# Side-chain choices in a minibinder against the molybdopterin synthase sulfur carrier subunit

The starting design is a helical, 76-residue minibinder set against the molybdopterin synthase sulfur carrier subunit from Corynebacterium. All complexes described here are models, and all binding outcomes are predicted from them rather than measured.

Target sequence: MFKYCAFPTISSVLNPEGSFNNMDIHYFAAARAARGVAQETVAPSELTLSDLLKQLGEQHTETTAAGMTLAQVFDRCTFLIDGRSADSSASLSGASRVDVLPPFAGG

Starting binder: ESPPRIALRILAAMAEGSPRFAEVAEKVLKKYGITIKLDPNDPNKAERVLQAMIDNGVSDETMFEILDRILIELAQ

A model of the two together, with the target as the first chain:
């Protein structure tokens, strides 16, 4: 019985509900403005980054005050998967965190 | 180093690329109760900002908010 226990590794990981395998997406600056939230949690996925971005762009089609859709903002962004730079073909399998980093526009 | 901290370092380094970074970072941090003086010629300004937030007990989530405000201000 491991309700408070120091060690349930394998059986806890295999829990089919999947609540411990969710992935967080963090949005910054123009990407945050386009998405309307600073972060969201999505279900675990074996999608590529490109597939995820396509789904998000299809789900959020309105233009922002800046005149850009979320999909258009994504075209300008750098992406990190678990702290590592990723291109659009990168797999999201096993990922815990995606950071959407817009281009720096200050000057 | 954890993925959130790696992302914070990258975000701060991106913001440091602006010539206005020191001025804007000082202003934004002051709104959060953090007073620092940044040398515009310091090549490590981003690291000093991050360390100041860590030293003041700022949570990772709030550090992201602060950096986001800096980026928004720099875009003005």
């Amino acid at each position: 019985m491991f309700k408070y226990c120091a060690f349930p590794t394998i059986s806890s990981v295999l829990n089919p509900e999947g609540s411990f395998n969710n992935m967080d997406i963090h949005y910054f600056a123009a990407a945050r403005a386009a998405r309307g939230v600073a972060q969201e949690t999505v279900a675990p996925s074996e999608l590529t980054l490109s597939d995820l971005l396509k789904q998000l762009g299809e789900q959020h089609t309105e233009t922002t005050a800046a005149g850009m859709t979320l999909a258009q903002v994504f075209d300008r962004c750098t992406f990190l998967i678990d702290g590592r730079s990723a291109d659009s073909s990168a797999s999201l399998s096993g990922a815990s965190r995606v950071d959407v980093l817009p281009p720096f526009a200050g000057g | 180093e954890s993925p959130p901290r790696i992302a914070l370092r990258i975000l701060a380094a991106m913001a440091e690329g602006s010539p206005r970074f020191a001025e804007v970072a000082e202003k934004v941090l002051k709104k959060y109760g953090i007073t620092i003086k940044l040398d515009p010629n310091d090549p490590n300004k981003a690291e000093r900002v991050l360390q100041a937030m860590i030293d003041n007990g700022v949570s990772d989530e709030t550090m992201f908010e602060i950096l986001d405000r800096i980026l928004i201000e720099l875009a003005q």

Binder helix 1 lays Ile6, Ile10, Leu11 and Met14 against target Gly83, Leu80, Phe28 and Leu101, respectively. From binder helix 4, Phe64 meets target Phe28 and Arg97, Asp68 pairs with target Arg32, and Leu71 and Leu74 rest on target Phe104. Each mutant is made from the best design so far, the incumbent, and compared with it.

## A75K

Binder Ala75, near the end of helix 4, grazes target Ala105. The calculation strongly disfavors lysine here. The mutant has no reliable placement, so the cause is uncertain, though a long, charged side chain may fit poorly beside the target's tail.

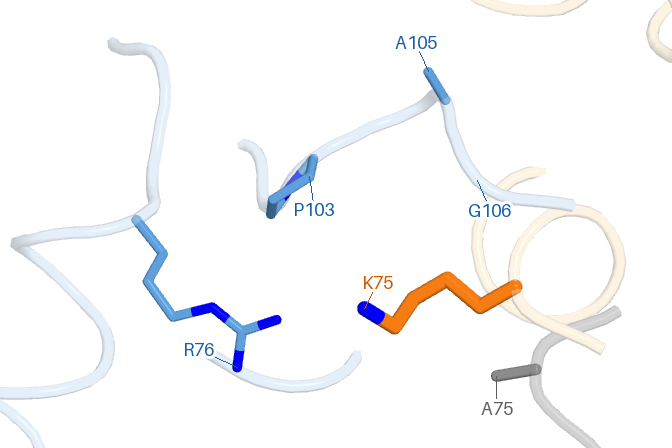
A75K beside target Pro103, Ala105 and Gly106, with the old side chain gray, the new one orange and target residues blue. Each close-up shows one of several predicted models, with close polar atoms joined by dashes; the description keeps to bonds found in a majority of the models.

## I6L

In helix 1, binder Ile6 lies against target Gly83. Its isomer leucine is disfavored. The model settles on no dependable arrangement, leaving only the inference that branching matters, since size and hydrophobicity hardly change.

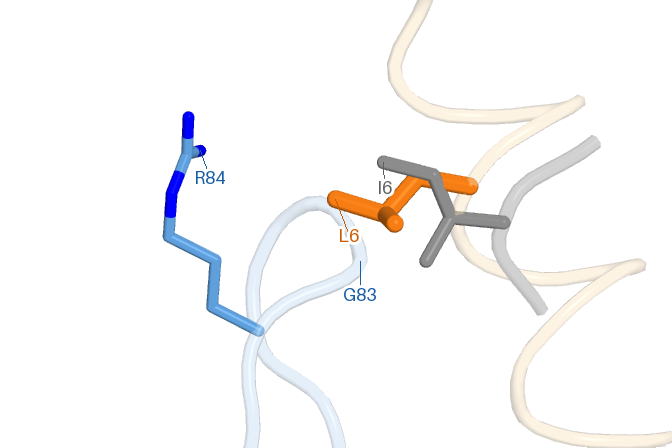
I6L near target Gly83 and Arg84.

## L71M

Binder Leu71 reaches from helix 4 to target Phe104. Methionine is strongly favored by the calculation, and this mutant becomes the incumbent.

Met71 keeps that contact and adds target Phe28 and Ala29, probably because its longer, unbranched chain can span the hydrophobic surface between the two rings. Elsewhere, binder Ile6, Ile10 and Ala13 gain contacts with target Arg97, Phe28 and Phe104, respectively, while binder Asp68 loses its packing against target Phe28.

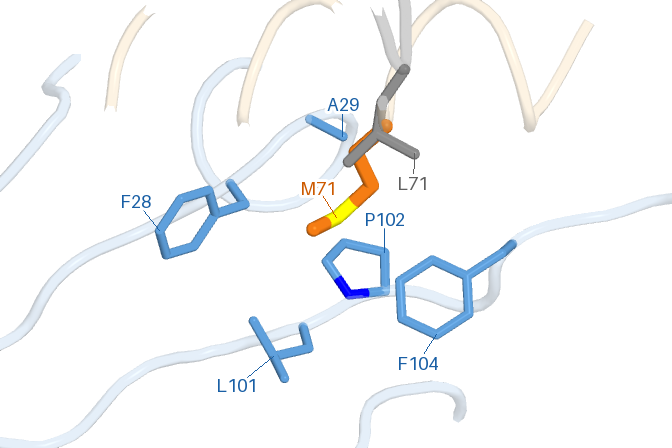
L71M among target Phe28, Ala29, Leu101 and Phe104.

## L67I

One turn earlier, binder Leu67 only brushes target Phe28. The calculation favors isoleucine, which is carried forward with Met71. Ile67 sits more fully against the ring, suggesting that a branch nearer the backbone puts hydrophobic bulk where the target can meet it.

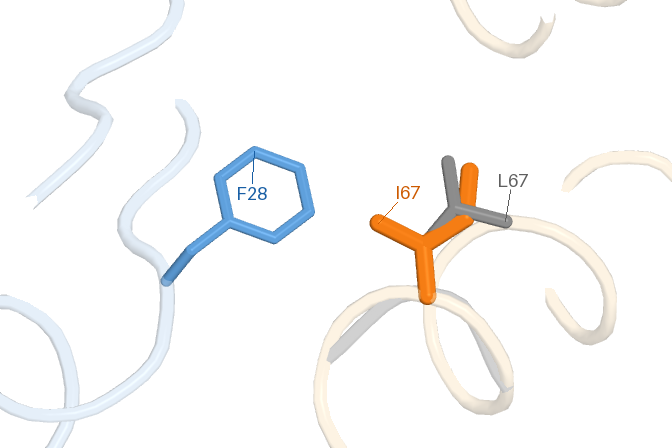
L67I beside target Phe28.

## D68A

Binder Asp68, on helix 4, hydrogen-bonds to the backbone of target Ala29 and lies against target Arg32 in a salt bridge. Alanine is heavily disfavored, and no trustworthy complex emerges. A methyl group can supply neither polar interaction, so the mutation probably removes an anchor that helps position the helix.

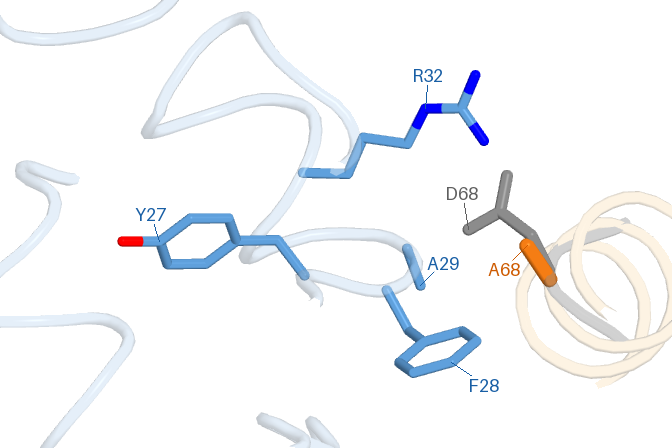
D68A laid onto the incumbent's pose, with target Phe28, Ala29 and Arg32.

## I72T

Binder Ile72, also on helix 4, contacts target Ala29. Threonine is neither favored nor disfavored, so the incumbent stays. Thr72 only skims target Ala29 and Arg32, and binder Glu65 loses a salt bridge to that arginine. Neither this bridge nor close packing at position 72 seems essential.

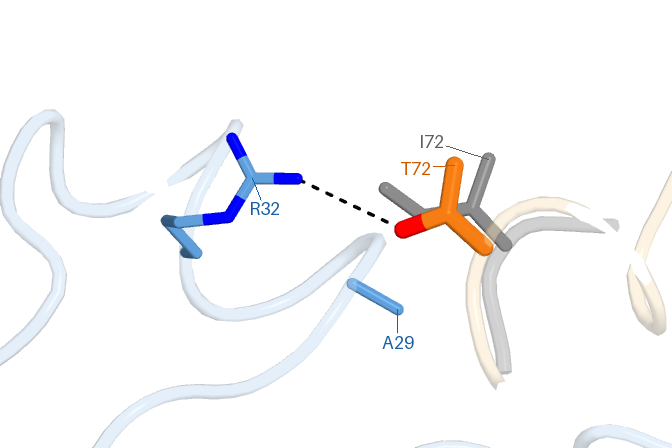
I72T with target Ala29 and Arg32.

## L74Y

Late in helix 4, binder Leu74 rests on target Phe104, while its backbone hydrogen-bonds to that of target Gly106. Tyrosine is strongly disfavored. It still meets the phenylalanine, but the backbone bond disappears, as does the binder's Glu65 salt bridge. The larger ring may displace the target's tail, which is one way a side-chain change can cost a backbone interaction.

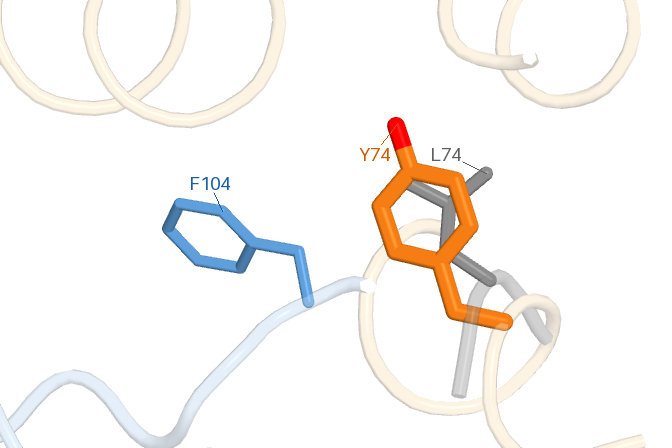
L74Y beside target Phe104.

## I10W

Binder Ile10 projects from helix 1 among the target's strand residues Phe28, Leu80, Asp99 and Leu101. The calculation disfavors tryptophan by a wide margin and finds no convincing binding mode. The indole is plausibly too large for such an enclosed site.

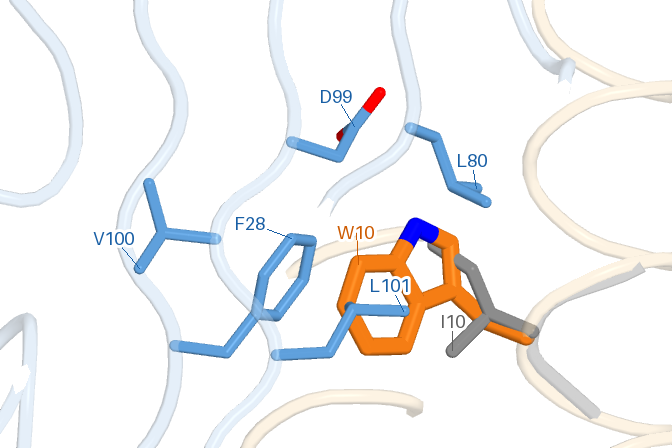
I10W laid onto the incumbent's pose, among target Phe28, Leu80, Asp99 and Leu101.

## F64K

The ring of binder Phe64, on helix 4, lies against target Phe28 and Arg97. Lysine is disfavored. It retains target Phe28, contacts and hydrogen-bonds to target His26, and bonds to the backbone of target Ala38. However, the target Arg97 contact and the binder's Glu65 salt bridge are gone. Hydrogen bonds must compete with water, and these may not repay the lost aromatic packing.

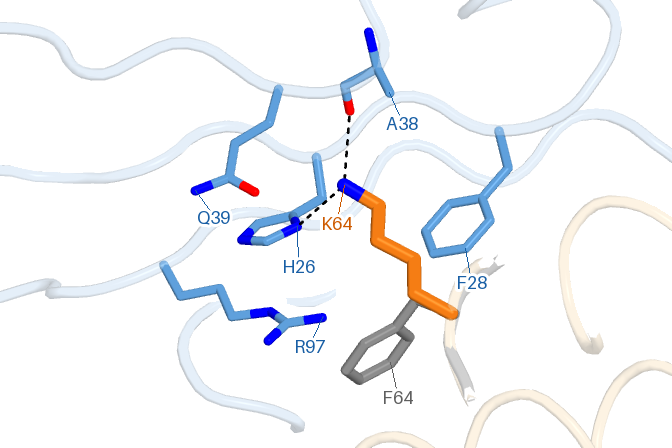
F64K with target His26, Phe28, Ala38 and Arg97.

## L74H

This mutation again replaces binder Leu74, with its side chain on target Phe104 and its backbone bonded to target Gly106. The calculation strongly disfavors histidine. Both interactions vanish, leaving a faint touch on target Ala105. Together with the tyrosine result, this suggests that an aliphatic side chain suits the target's tail better than a ring bearing polar atoms.

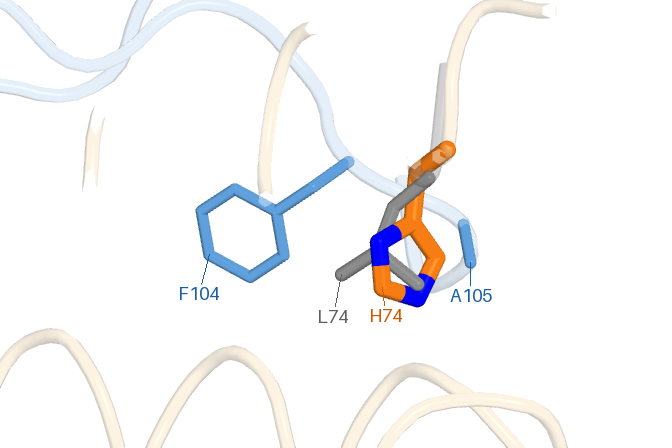
L74H near target Phe104 and Ala105.

## R20Q

Binder Arg20, in helix 2, has no consistent target partner in the incumbent. The calculation is indifferent to glutamine, and arginine stays. Gln20 finds no lasting contact either, so the charge probably contributes little.

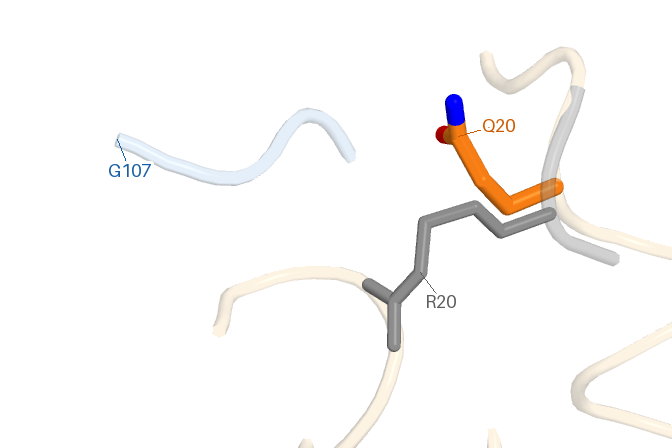
R20Q near target Gly107.

## M71A

Binder Met71 spans target Phe28, Ala29 and Phe104. Shortening it to alanine is strongly disfavored, and the binder can no longer be placed reliably. The three residues compared here suggest that hydrophobic reach matters: methionine meets both rings, leucine meets one, and alanine is probably too short to bridge them.

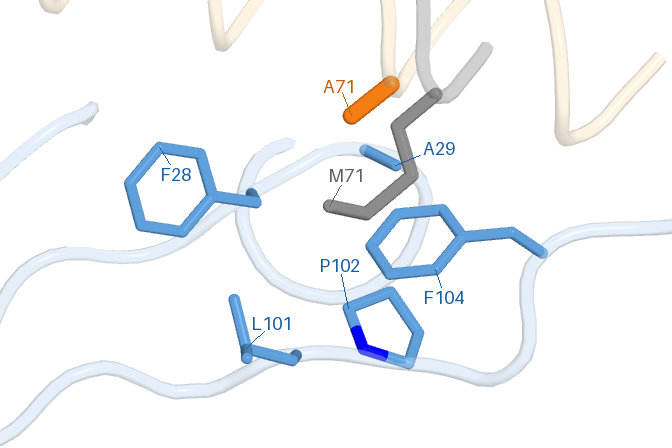
M71A among target Phe28, Ala29, Leu101 and Phe104.

## I10L

Binder Ile10 nestles against target Phe28, Leu80, Asp99 and Leu101. Leucine is heavily disfavored by the calculation.

Leu10 keeps the hydrophobic partners but loses target Asp99. Helix 4 is affected too: binder Met71 leaves target Ala29, and target Arg32 loses both its packing with binder Asp68 and its bridge to binder Glu65. Different branching may therefore shift how the whole binder sits. As with tryptophan, hydrophobicity alone appears insufficient.

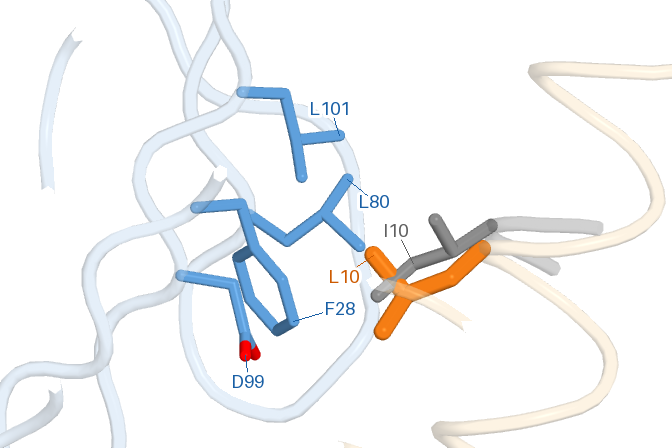
I10L among target Phe28, Leu80, Asp99 and Leu101.

## A13L

On helix 1, binder Ala13 just reaches target Phe104. Leucine is favored and joins Ile67 and Met71 in the incumbent. Leu13 lightly touches target Leu80, Leu101 and Phe104. It may help by covering more of this hydrophobic patch, although such faint contacts explain the gain only partly.

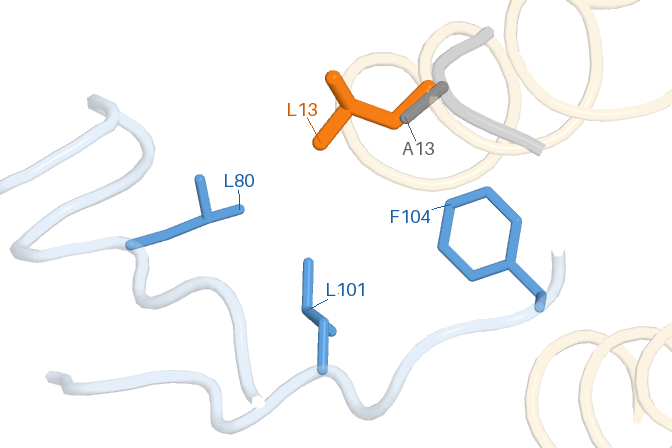
A13L with target Leu80, Leu101 and Phe104.

## I6H

Binder Ile6 now lies against target Arg97. The histidine mutant is strongly disfavored. His6 keeps that contact, but binder Glu1 loses target Asp82, and binder Ile10 loses target Leu80 and Asp99. Since leucine is also disfavored here, isoleucine's particular shape may help seat helix 1.

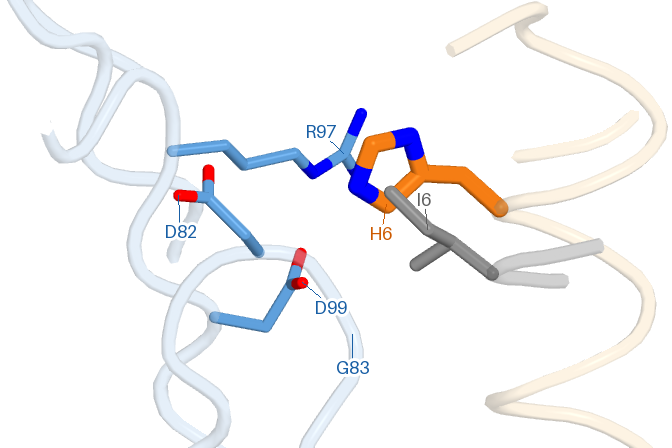
I6H near target Asp82, Gly83, Arg97 and Asp99.

## I72E

Binder Ile72 still rests on target Ala29. Glutamate comes out about even and is not kept. Glu72 preserves the contact and forms a salt bridge with target Arg32, while binder Ile6 and Asp68 gain target Gly83 and Phe28, respectively. However, the arginine loses its bridge to binder Glu65 and lies near the like charge of binder Arg69, so gains and losses may cancel.

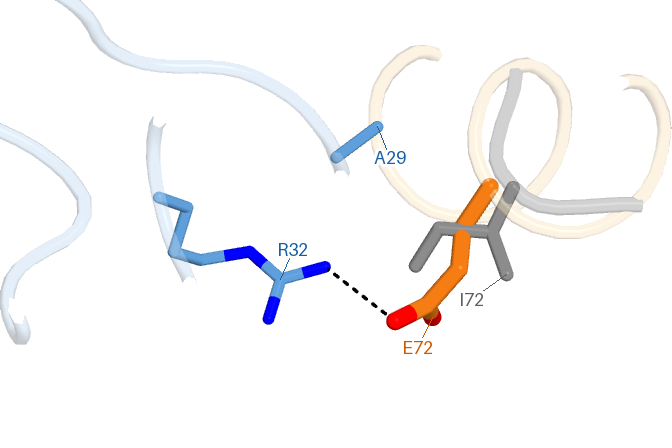
I72E with target Ala29 and Arg32.

## E65W

Binder Glu65, on helix 4, forms a salt bridge with target Arg32. The calculation has no clear preference between it and tryptophan, so glutamate remains. Trp65 lies against target Arg32 and Ala38. Either this packing replaces the charge pair, or the pair contributes little in the first place.

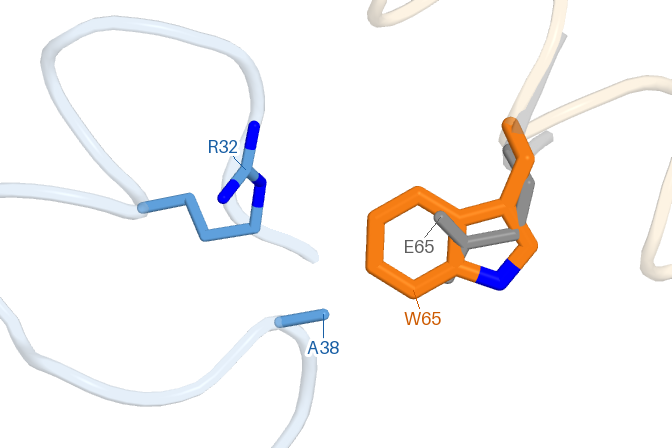
E65W beside target Arg32 and Ala38.

## L13I

Binder Leu13 makes glancing contact with target Leu80, Leu101 and Phe104. Isoleucine is about equally favored, and leucine stays. Ile13 sits more firmly on target Leu80 and Phe104, binder Met71 gains target Pro102, and the binder's Glu65 bridge is lost. Aliphatic bulk seems to matter more here than exact branching.

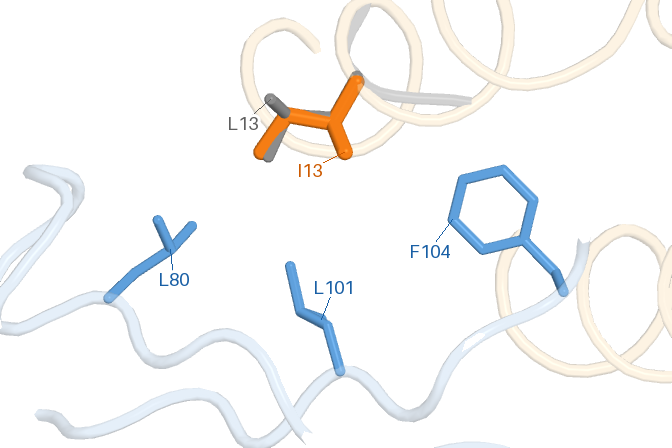
L13I with target Leu80, Leu101 and Phe104.

## The final incumbent: A13L/L67I/L71M

The best design of the series carries A13L/L67I/L71M. The calculation strongly favors it over the start, and its interface is modeled with confidence.

Final binder: ESPPRIALRILALMAEGSPRFAEVAEKVLKKYGITIKLDPNDPNKAERVLQAMIDNGVSDETMFEIIDRIMIELAQ

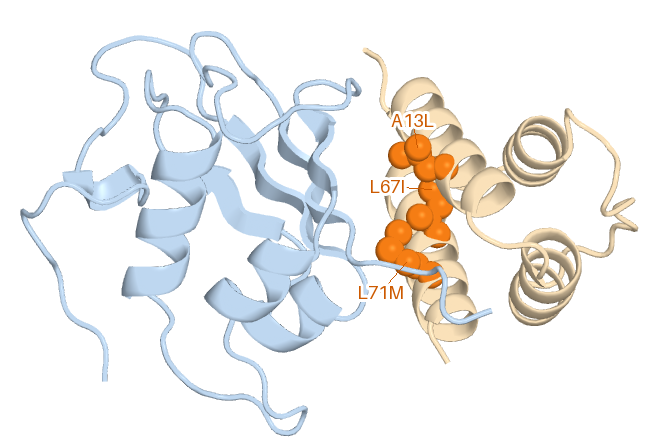
The whole final complex, with the target pale blue, the binder pale orange and the A13L/L67I/L71M side chains as orange spheres.

## What this target wants from a binder

The predictions favor closely fitted hydrophobic side chains over target Phe28, Leu80, Leu101 and Phe104. On binder helix 4, that means aromatic Phe64, beta-branched Ile67, long and flexible Met71, and aliphatic Leu74. On binder helix 1, it means isoleucine at positions 6 and 10, and leucine or isoleucine at 13.

They also favor keeping binder Asp68 as a polar anchor to target Arg32 and the target Ala29 backbone, whereas binder positions 20, 65 and 72 tolerate the substitutions tried.

The binder changes predicted to hurt are alanine at 68 or 71, lysine at 64 or 75, the rings tried at 6, 10 and 74, and even leucine at 6 or 10, where shape appears to count as well as hydrophobicity.